The target is the laminin G-like domain of human contactin-associated protein-like 2: NAASFPNPSSYLHFSTFQGETSADISFYFKTLTPWGVFLENMGKEDFIKLELKSATEVSFSFDVGNGPVEIVVRSPTPLNDDQWHRVTAERNVKQASLQVDRLPQQIRKAPTEGHTRLELYSQLFVGGAGGQQGFLGCIRSLRMNGVTLDLEERAKVTSGFISGC

The starting design is a 73-residue minibinder: MIEEARALLREAGLSEKDIEAFLRRLRYGLRADANRGVSEDAILRQRLFMFAGAPGNAEPVQAAMRRFDELRQ

This is the structural model for those sequences.
């Protein structure tokens, strides 16, 4: 269950992510570029975002109303090597974490006070949202809170996309 | 850029509270992408597009996007 994002402005969209109190996100990506937004969903001030920030850095960031939080996993070798890499991001009211492949999981504890609910209302964007820094490459097996998003079907009904990789 | 975005959203009729929430997110995005070669126009355009996808914001933000595009034509 995969889609090829043929240029940086290509994206797919889905219903708003239902992850107010928890997030469990996983997918594989393959790319030759050193950047790209894997997914993003916005609320008024809240957001959740996963992206390749550089050839060696994957970033998981979000804001539940306490200000932005960012978790970065740094790879000792480039991730834009045209091989599949697995990303796993988790969040609950106590902590958030990010893991890429078998690299050490990075964890950020939630503050002891403040907001805990992620309030989103835009569509969920996969591969960016039509900007210049969207993802270019392939994404497969995207799961969010136990639901596998049908990238293949959505790509087949989206003009200019290629389903599969 | 911030003041242009404010003016576009005011002209489109968004509340001052919603405008300030949008501008806070825009400032973060501009700073985060400053060294990645992405133009400020492109960042603003993308932020407006995503903001328009939320229930209740679609029409006024789409109007702001059309105005933004007109000013760049």
């Amino acid at each position: 269950n995969a889609a090829s994002f043929p240029n940086p402005s290509s994206y797919l969209h889905f219903s708003t992510f239902q992850g107010e109190t928890s997030a469990d996100i996983s997918f594989y990506f393959k790319t030759l570029t050193p950047w790209g937004v894997f997914l993003e969903n916005m609320g008024k001030e809240d957001f959740i975002k996963l992206e390749l920030k550089s050839a060696t850095e994957v970033s998981f960031s979000f804001d539940v109303g306490n200000g932005p939080v960012e978790i970065v996993v740094r790879s000792p070798t480039p991730l834009n090597d045209d091989q599949w890499h697995r990303v796993t991001a988790e969040r609950n009211v106590k902590q958030a974490s990010l893991q890429v492949d078998r690299l050490p999981q990075q964890i950020r504890k939630a503050p002891t006070e403040g907001h805990t609910r992620l309030e989103l209302y835009s569509q969920l964007f996969v591969g960016g949202a039509g900007g210049q820094q969207g993802f270019l490459g392939c994404i497969r097996s995207l799961r969010m809170n136990g639901v596998t998003l049908d990238l293949e079907e959505r790509a087949k009904v989206t003009s200019g996309f290629i389903s599969g990789c | 850029m911030i003041e242009e975005a404010r003016a576009l959203l005011r002209e489109a009729g968004l509340s001052e509270k919603d405008i300030e929430a949008f501008l806070r997110r825009l400032r973060y995005g501009l700073r985060a992408d400053a060294n990645r070669g992405v133009s400020e126009d492109a960042i603003l355009r993308q932020r407006l597009f995503m903001f328009a996808g939320a229930p209740g914001n679609a029409e006024p933000v789409q109007a702001a996007m059309r105005r933004f595009d007109e000013l760049r034509q």

The target site combines nonpolar strand residues (Met42, Phe47, Phe125) with charged ones (Glu40, Lys49, Glu51), and its loops carry Lys44, Tyr121 and Gln133. All structures and outcomes here are computed, not measured. Each variant is compared with the parent, the best design so far. Residues below are the binder's unless assigned to the target.

## Variant 1

After D18Y/R36L, how well does this binder bind?

Prediction: Probably less well than before. Helix 2 and the following loop each lose a charge. Neither the start nor the variant can be placed reliably on the target, so contacts cannot explain the drop.

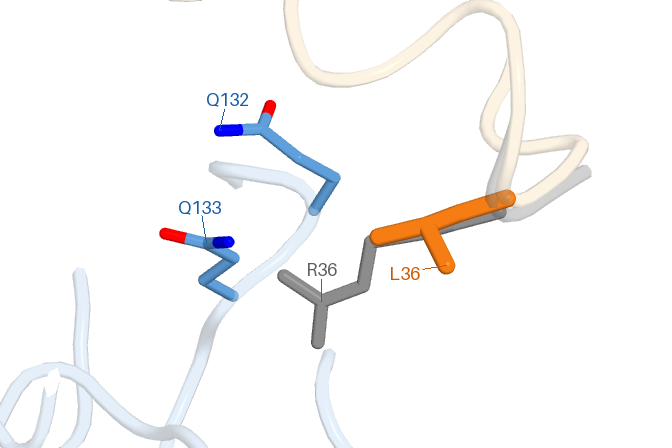
R36L near target Gln132 and Gln133, with the old binder overlaid on the new pose (old side chain gray, new orange, target blue). Only one of the repeated predictions is pictured each time, with dashes for its possible hydrogen bonds; some don't hold up in repeat predictions, and the text doesn't count them.

## Variant 2

How does binding shift, if at all, with V38Y/G53H?

Prediction: It is expected to hold about level. Rings are added at loop position 38 and in helix 3, but the binding mode remains uncertain. The start stays the parent.

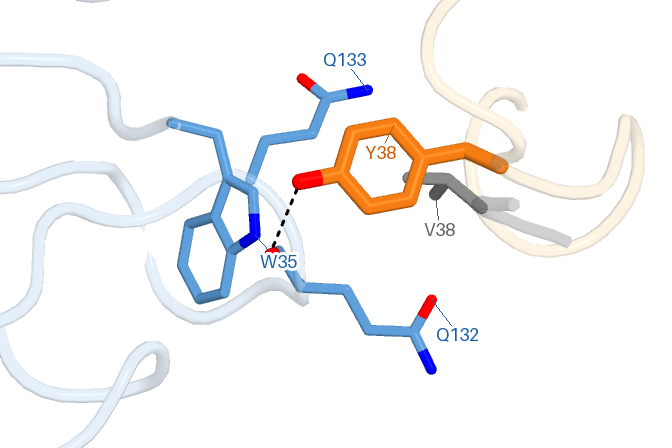
V38Y with target Trp35, Gln132 and Gln133.

## Variant 3

Assume V38Y/F51M is introduced. Is binding predicted to drop?

Prediction: Yes, it is predicted to drop. The same loop tyrosine now accompanies the loss of a ring from helix 3. That may implicate F51M, though there is no dependable pose to show why.

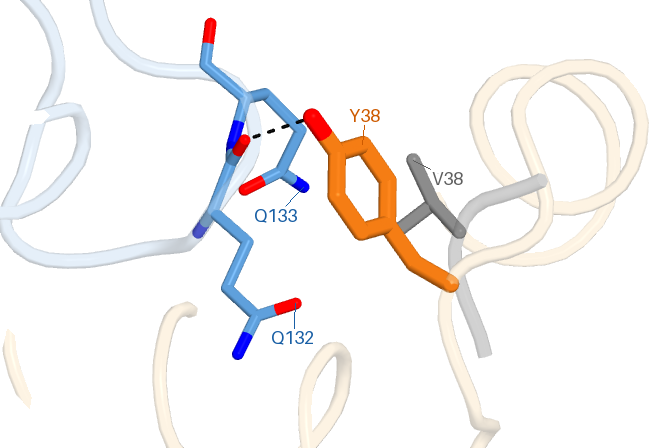
V38Y with target Gln132 and Gln133.

## Variant 4

Is this binder improved by G53H/P55W?

Prediction: It appears so, slightly. A well-defined pose emerges, with His53 in helix 3 against target Phe125 and loop Trp55 against target Lys44. Rings can pair with other rings or cover a lysine's hydrocarbon stem, so either change could help. Both carry forward.

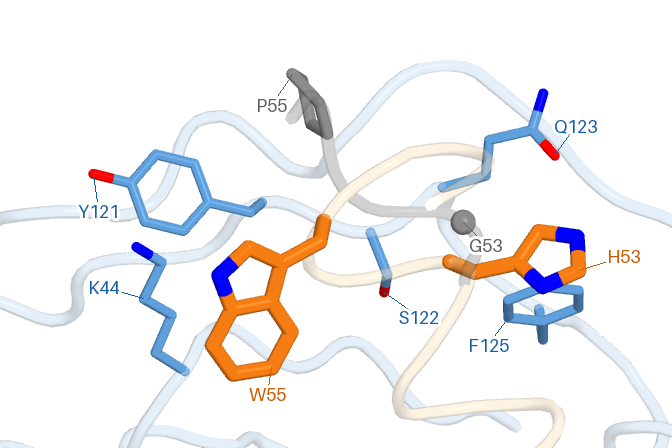
G53H/P55W with target Lys44, Tyr121 and Phe125.

## Variant 5

Does the binder bind the target better with R47K/W55E?

Prediction: No, it is modelled as slightly worse. In the parent, Arg47 in helix 3 forms a salt bridge with target Glu40. Lysine keeps the charge with less reach, while Glu55 removes the ring beside target Lys44. The pose becomes uncertain.

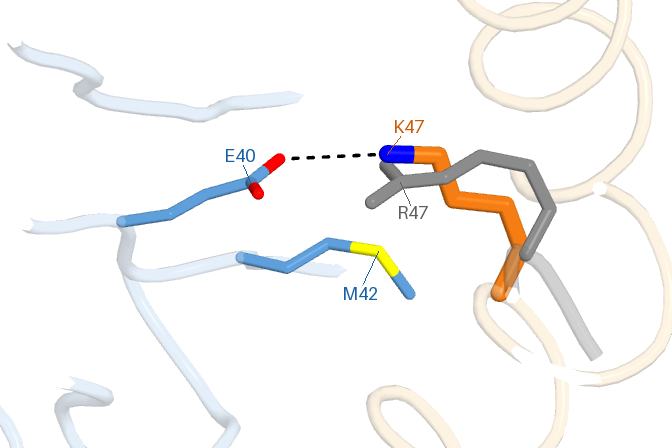
R47K with target Glu40 and Met42.

## Variant 6

After R36W/W55D, how well does this binder bind?

Prediction: Probably less well. The parent's loop Arg36 pairs with target Glu51 and hydrogen-bonds to the backbone of target Lys53. Tryptophan cannot replace that charge, Asp55 gives up a broad ring, and no clear pose remains.

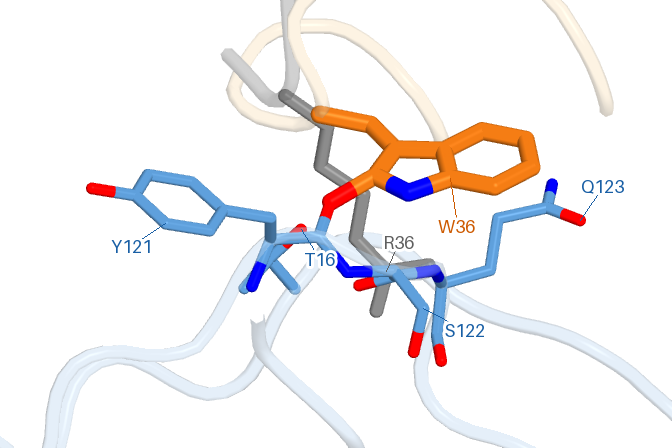
R36W, old binder overlaid on the new pose, with target Thr16, Tyr121 and Gln123.

## Variant 7

How does binding shift, if at all, with R36S/W55F?

Prediction: Computed binding shifts downward, and the placement is unreliable. Position 55 stays aromatic, but short, neutral Ser36 cannot form a salt bridge with target Glu51, a plausible cost.

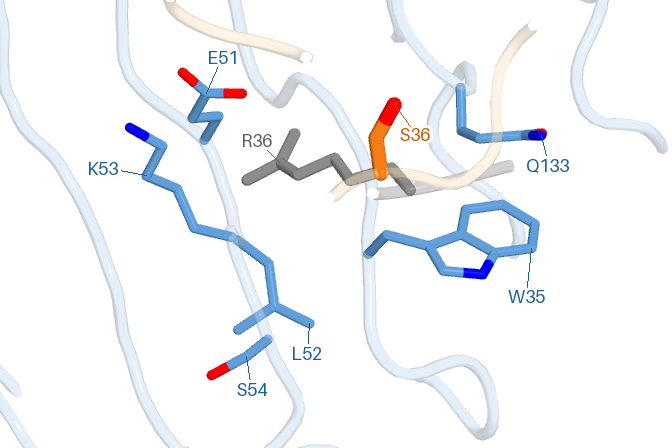
R36S with target Glu51, Lys53 and Gln133.

## Variant 8

Assume V38Q/M50N is introduced. Is binding predicted to drop?

Prediction: Yes, a drop is predicted. In the parent, Met50 in helix 3 nestles among target Glu40, Met42, Phe125 and Ala129, while loop Val38 meets target Gln133. Polar amides probably fit these places less well, and the pose loses definition.

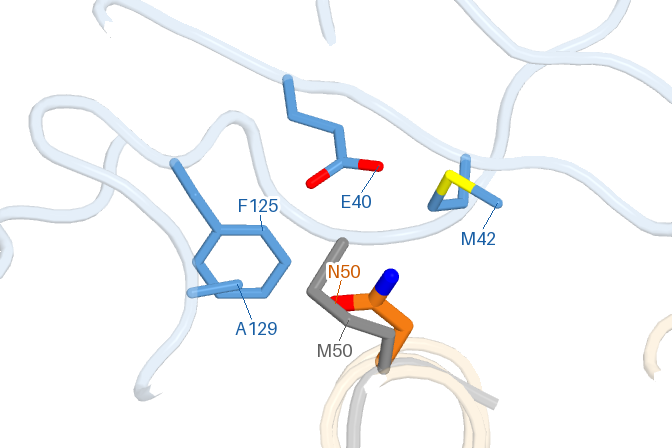
M50N with target Glu40, Met42, Phe125 and Ala129.

## Variant 9

Is this binder improved by W55F/A58R?

Prediction: It appears not; little changes, and the parent stays. Phe55 still covers target Lys44 and adds target Gly43, while position 58 in helix 4 makes no lasting contact either way. This tolerance of Phe55 suggests that R36S is the costly change in variant 7.

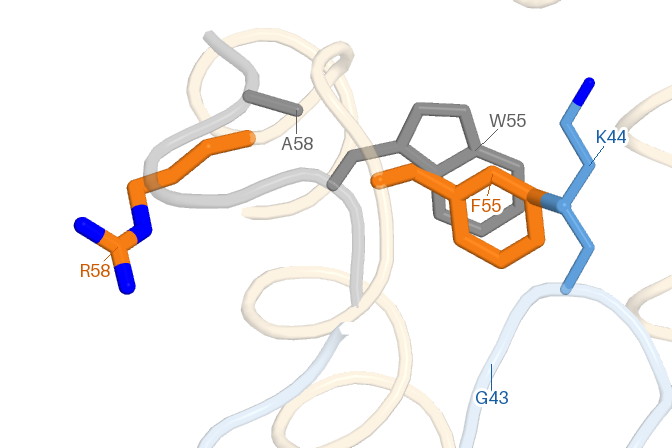
W55F/A58R with target Gly43 and Lys44.

## Variant 10

Does the binder bind better with Q46S/H53F?

Prediction: No, it is expected to bind worse. In the parent's helix 3, Gln46 lies against target Gly131 and His53 against target Phe125. Serine shortens one side chain and phenylalanine removes the other's polarity. With the new pose unresolved, either could be responsible.

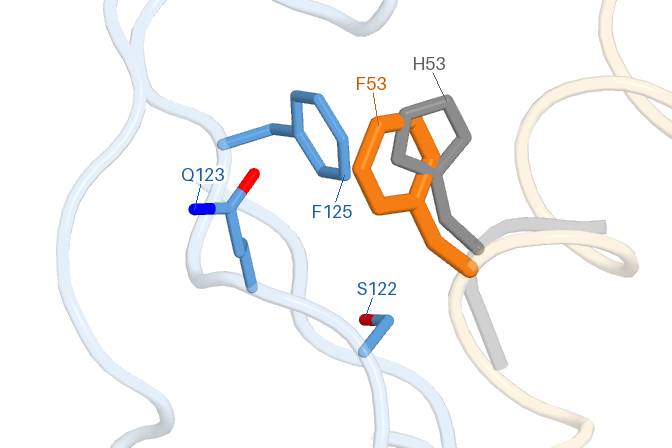
H53F with target Ser122, Gln123 and Phe125.

## Variant 11

After F49M/W55Y, how well does this binder bind?

Prediction: Probably less well, with no settled pose. The parent's Phe49 in helix 3 fits against target Tyr11, Phe125 and Ala129. Flexible methionine may suit that aromatic patch poorly, although the smaller ring at position 55 could also matter.

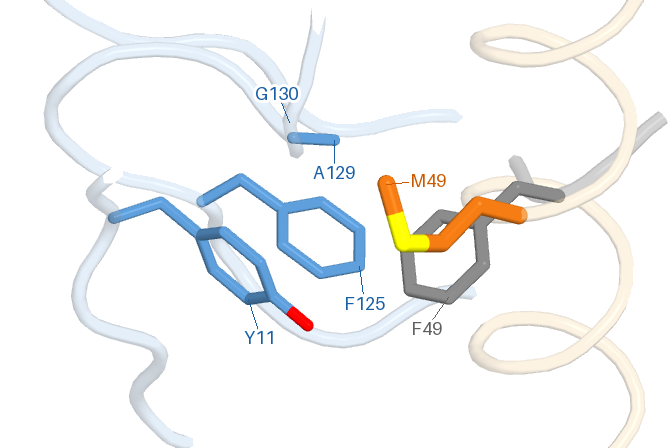
F49M with target Tyr11, Phe125 and Ala129.

## Variant 12

How does binding shift, if at all, with V38L/W55A?

Prediction: Modelled binding shifts downward. Leucine enlarges the loop residue that meets target Gln133, and alanine removes the ring covering target Lys44. The new placement is too uncertain to separate their effects.

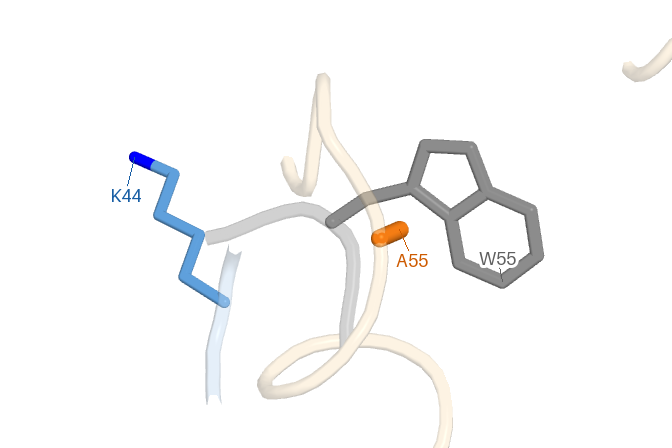
W55A, old binder overlaid on the new pose, with target Lys44.

## Variant 13

Assume N35F/F51M is introduced. Is binding predicted to drop?

Prediction: Yes, it is predicted to fall, and the pose becomes doubtful. The parent's loop Asn35 makes no consistent contact and Phe51 only grazes target Met42 and Lys44, so contacts explain little. Both variants containing F51M fare worse, hinting that Phe51 supports the binder's own fold.

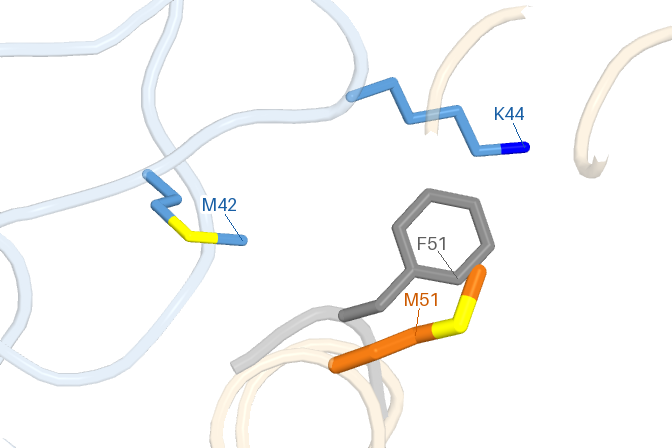
F51M with target Met42 and Lys44.

## Variant 14

Is this binder improved by R25Q/Y28R?

Prediction: It appears so, by a large margin. The arginine moves one turn along helix 2. Arg28 takes over Arg25's salt bridge with target Glu40 and, like Tyr28, rests on target Phe47. Gln25 meets target Met42 and hydrogen-bonds to the target backbone at Gly43, Lys44 and Asp46. An amide both donates and accepts hydrogen bonds, which probably suits this loop. The pair carries forward.

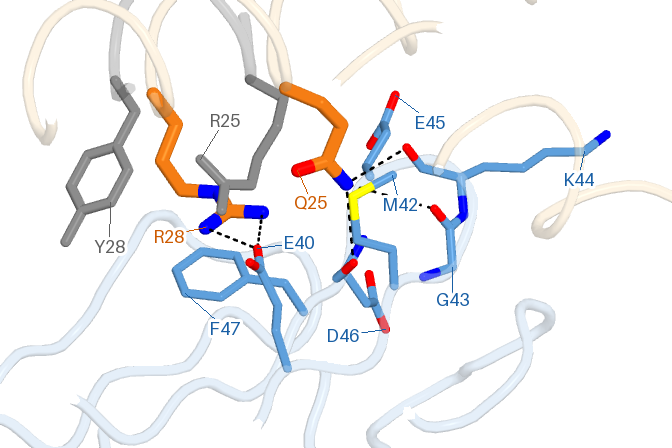
R25Q/Y28R with target Glu40 and Met42 through Phe47.

## Variant 15

Does the binder bind better with A21E/M50K?

Prediction: No, predicted binding is far worse. Ala21 in helix 2, which touches target Lys44 in the parent, becomes larger and acidic. Lys50 brings a charge to the position that sits against nonpolar target Met42 and Phe125. That seems the likelier problem, but no trustworthy pose confirms it.

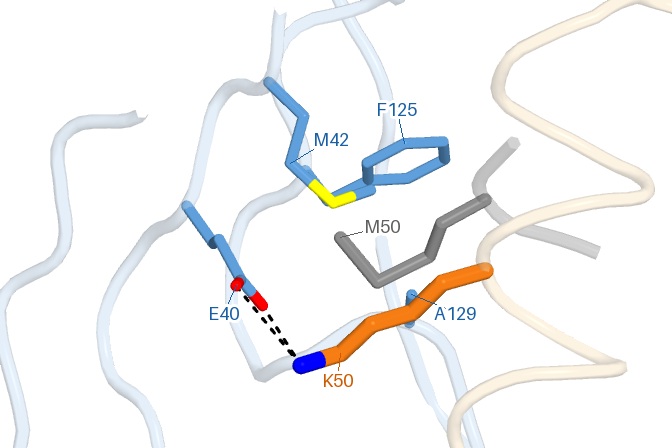
M50K with target Glu40, Met42, Phe125 and Ala129.

## Variant 16

After A32E/W55P, how well does this binder bind?

Prediction: Probably far better. Ala32 in helix 2 only brushes target Lys49, whereas Glu32 forms a salt bridge with it, despite nearby target Glu51. Pro55, the starting residue, gives up target Lys44 but stays against target Tyr121 and adds a backbone hydrogen bond to it. Charge pairing and a stiffer loop may both contribute. Both changes carry forward.

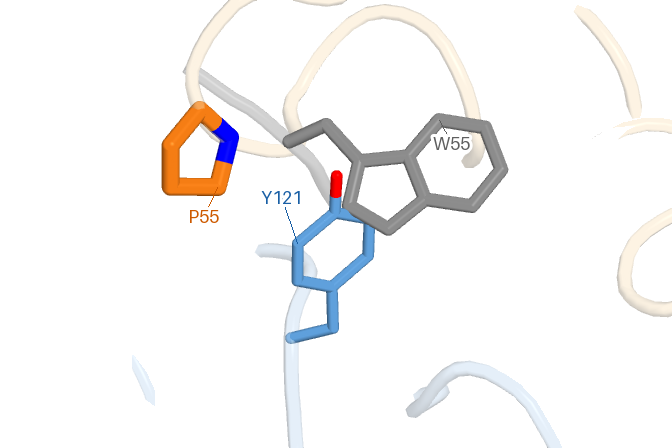
W55P, old binder overlaid on the new pose, with target Tyr121.

## Variant 17

How does binding shift, if at all, with R36H/Q46F?

Prediction: Computed binding shifts sharply downward. His36 contacts target Trp35 and Gln133 but loses arginine's bonds to target Glu51 and Lys53. Phe46 keeps target Ala129 and loses target Gly131. Every replacement of Arg36 accompanies a decline, suggesting that it matters, though none is tested alone.

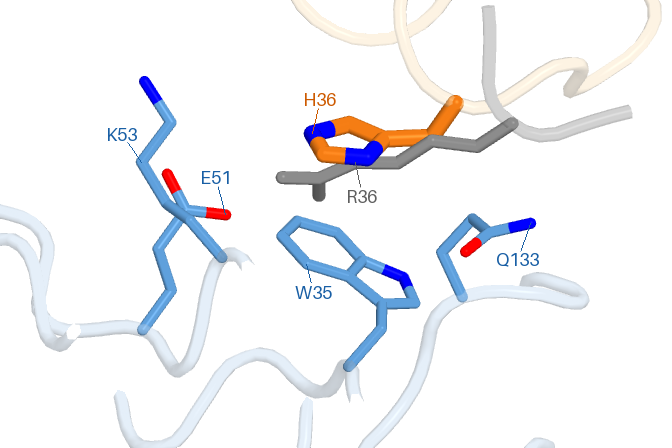
R36H with target Trp35, Glu51, Lys53 and Gln133.

## Variant 18

Assume D33N/N57V is introduced. Is binding predicted to drop?

Prediction: Yes, it is predicted to weaken. Asn33 in helix 2 keeps the hydrogen bond to target Gln133, while Val57 in helix 4 loses a faint contact with target Tyr121. The cost may be indirect: Asp18 loses its salt bridge with target Lys44, and Arg36 its bond to the backbone of target Lys53.

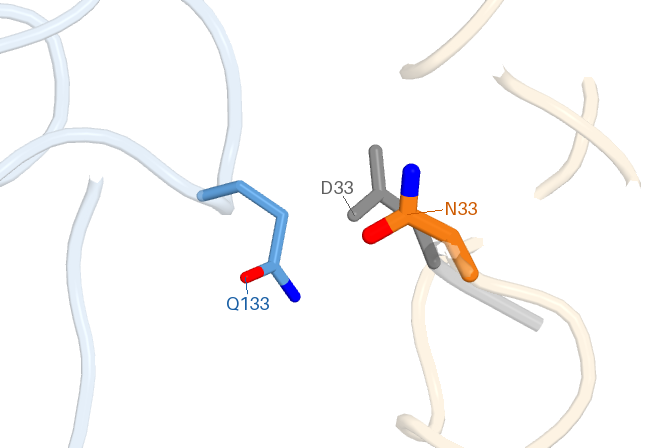
D33N with target Gln133.

## Variant 19

Is this binder improved by A54V/N57F?

Prediction: It appears not; modelled binding stays about level. Loop Val54 keeps target Tyr121 but loses target Ser122, while Phe57 reaches target Lys44. Gains and losses may cancel, and the parent stays.

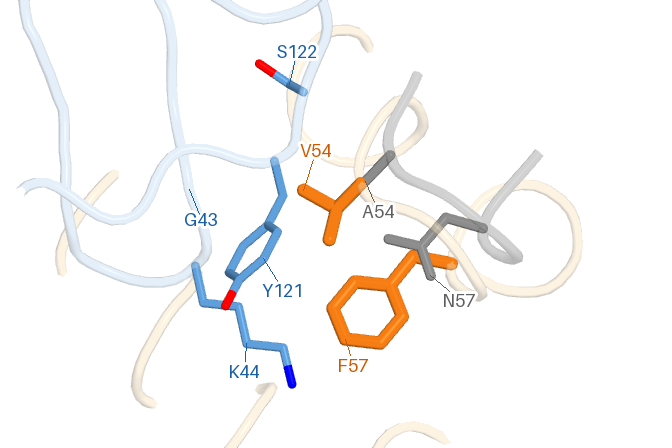
A54V/N57F with target Gly43, Lys44, Tyr121 and Ser122.

## What the target wants

The best design is variant 16, which carries R25Q/Y28R/A32E/G53H and is predicted to bind far better than the start: MIEEARALLREAGLSEKDIEAFLRQLRRGLREDANRGVSEDAILRQRLFMFAHAPGNAEPVQAAMRRFDELRQ

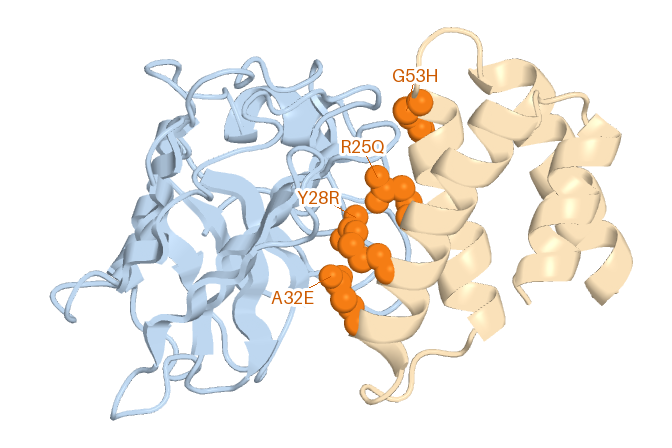
The final complex, with the target pale blue, the binder pale orange and side chains that differ from the start as orange spheres.

The predictions favor a nonpolar center on helix 3, with Phe49 and Met50 against target Phe125 and its neighbors, and His53 alongside. Around it they favor matched charges: Arg28 and Arg47 for target Glu40, Glu32 for target Lys49, Arg36 for target Glu51, and Asp18 for target Lys44. An amide at position 25 suits the target's loop backbone, and Pro55 suits target Tyr121.

They disfavor polar or charged residues at position 50, replacing Arg36, and exchanging Phe49 or Phe51 for methionine. Because every variant carries two changes, these preferences for individual positions remain inferences.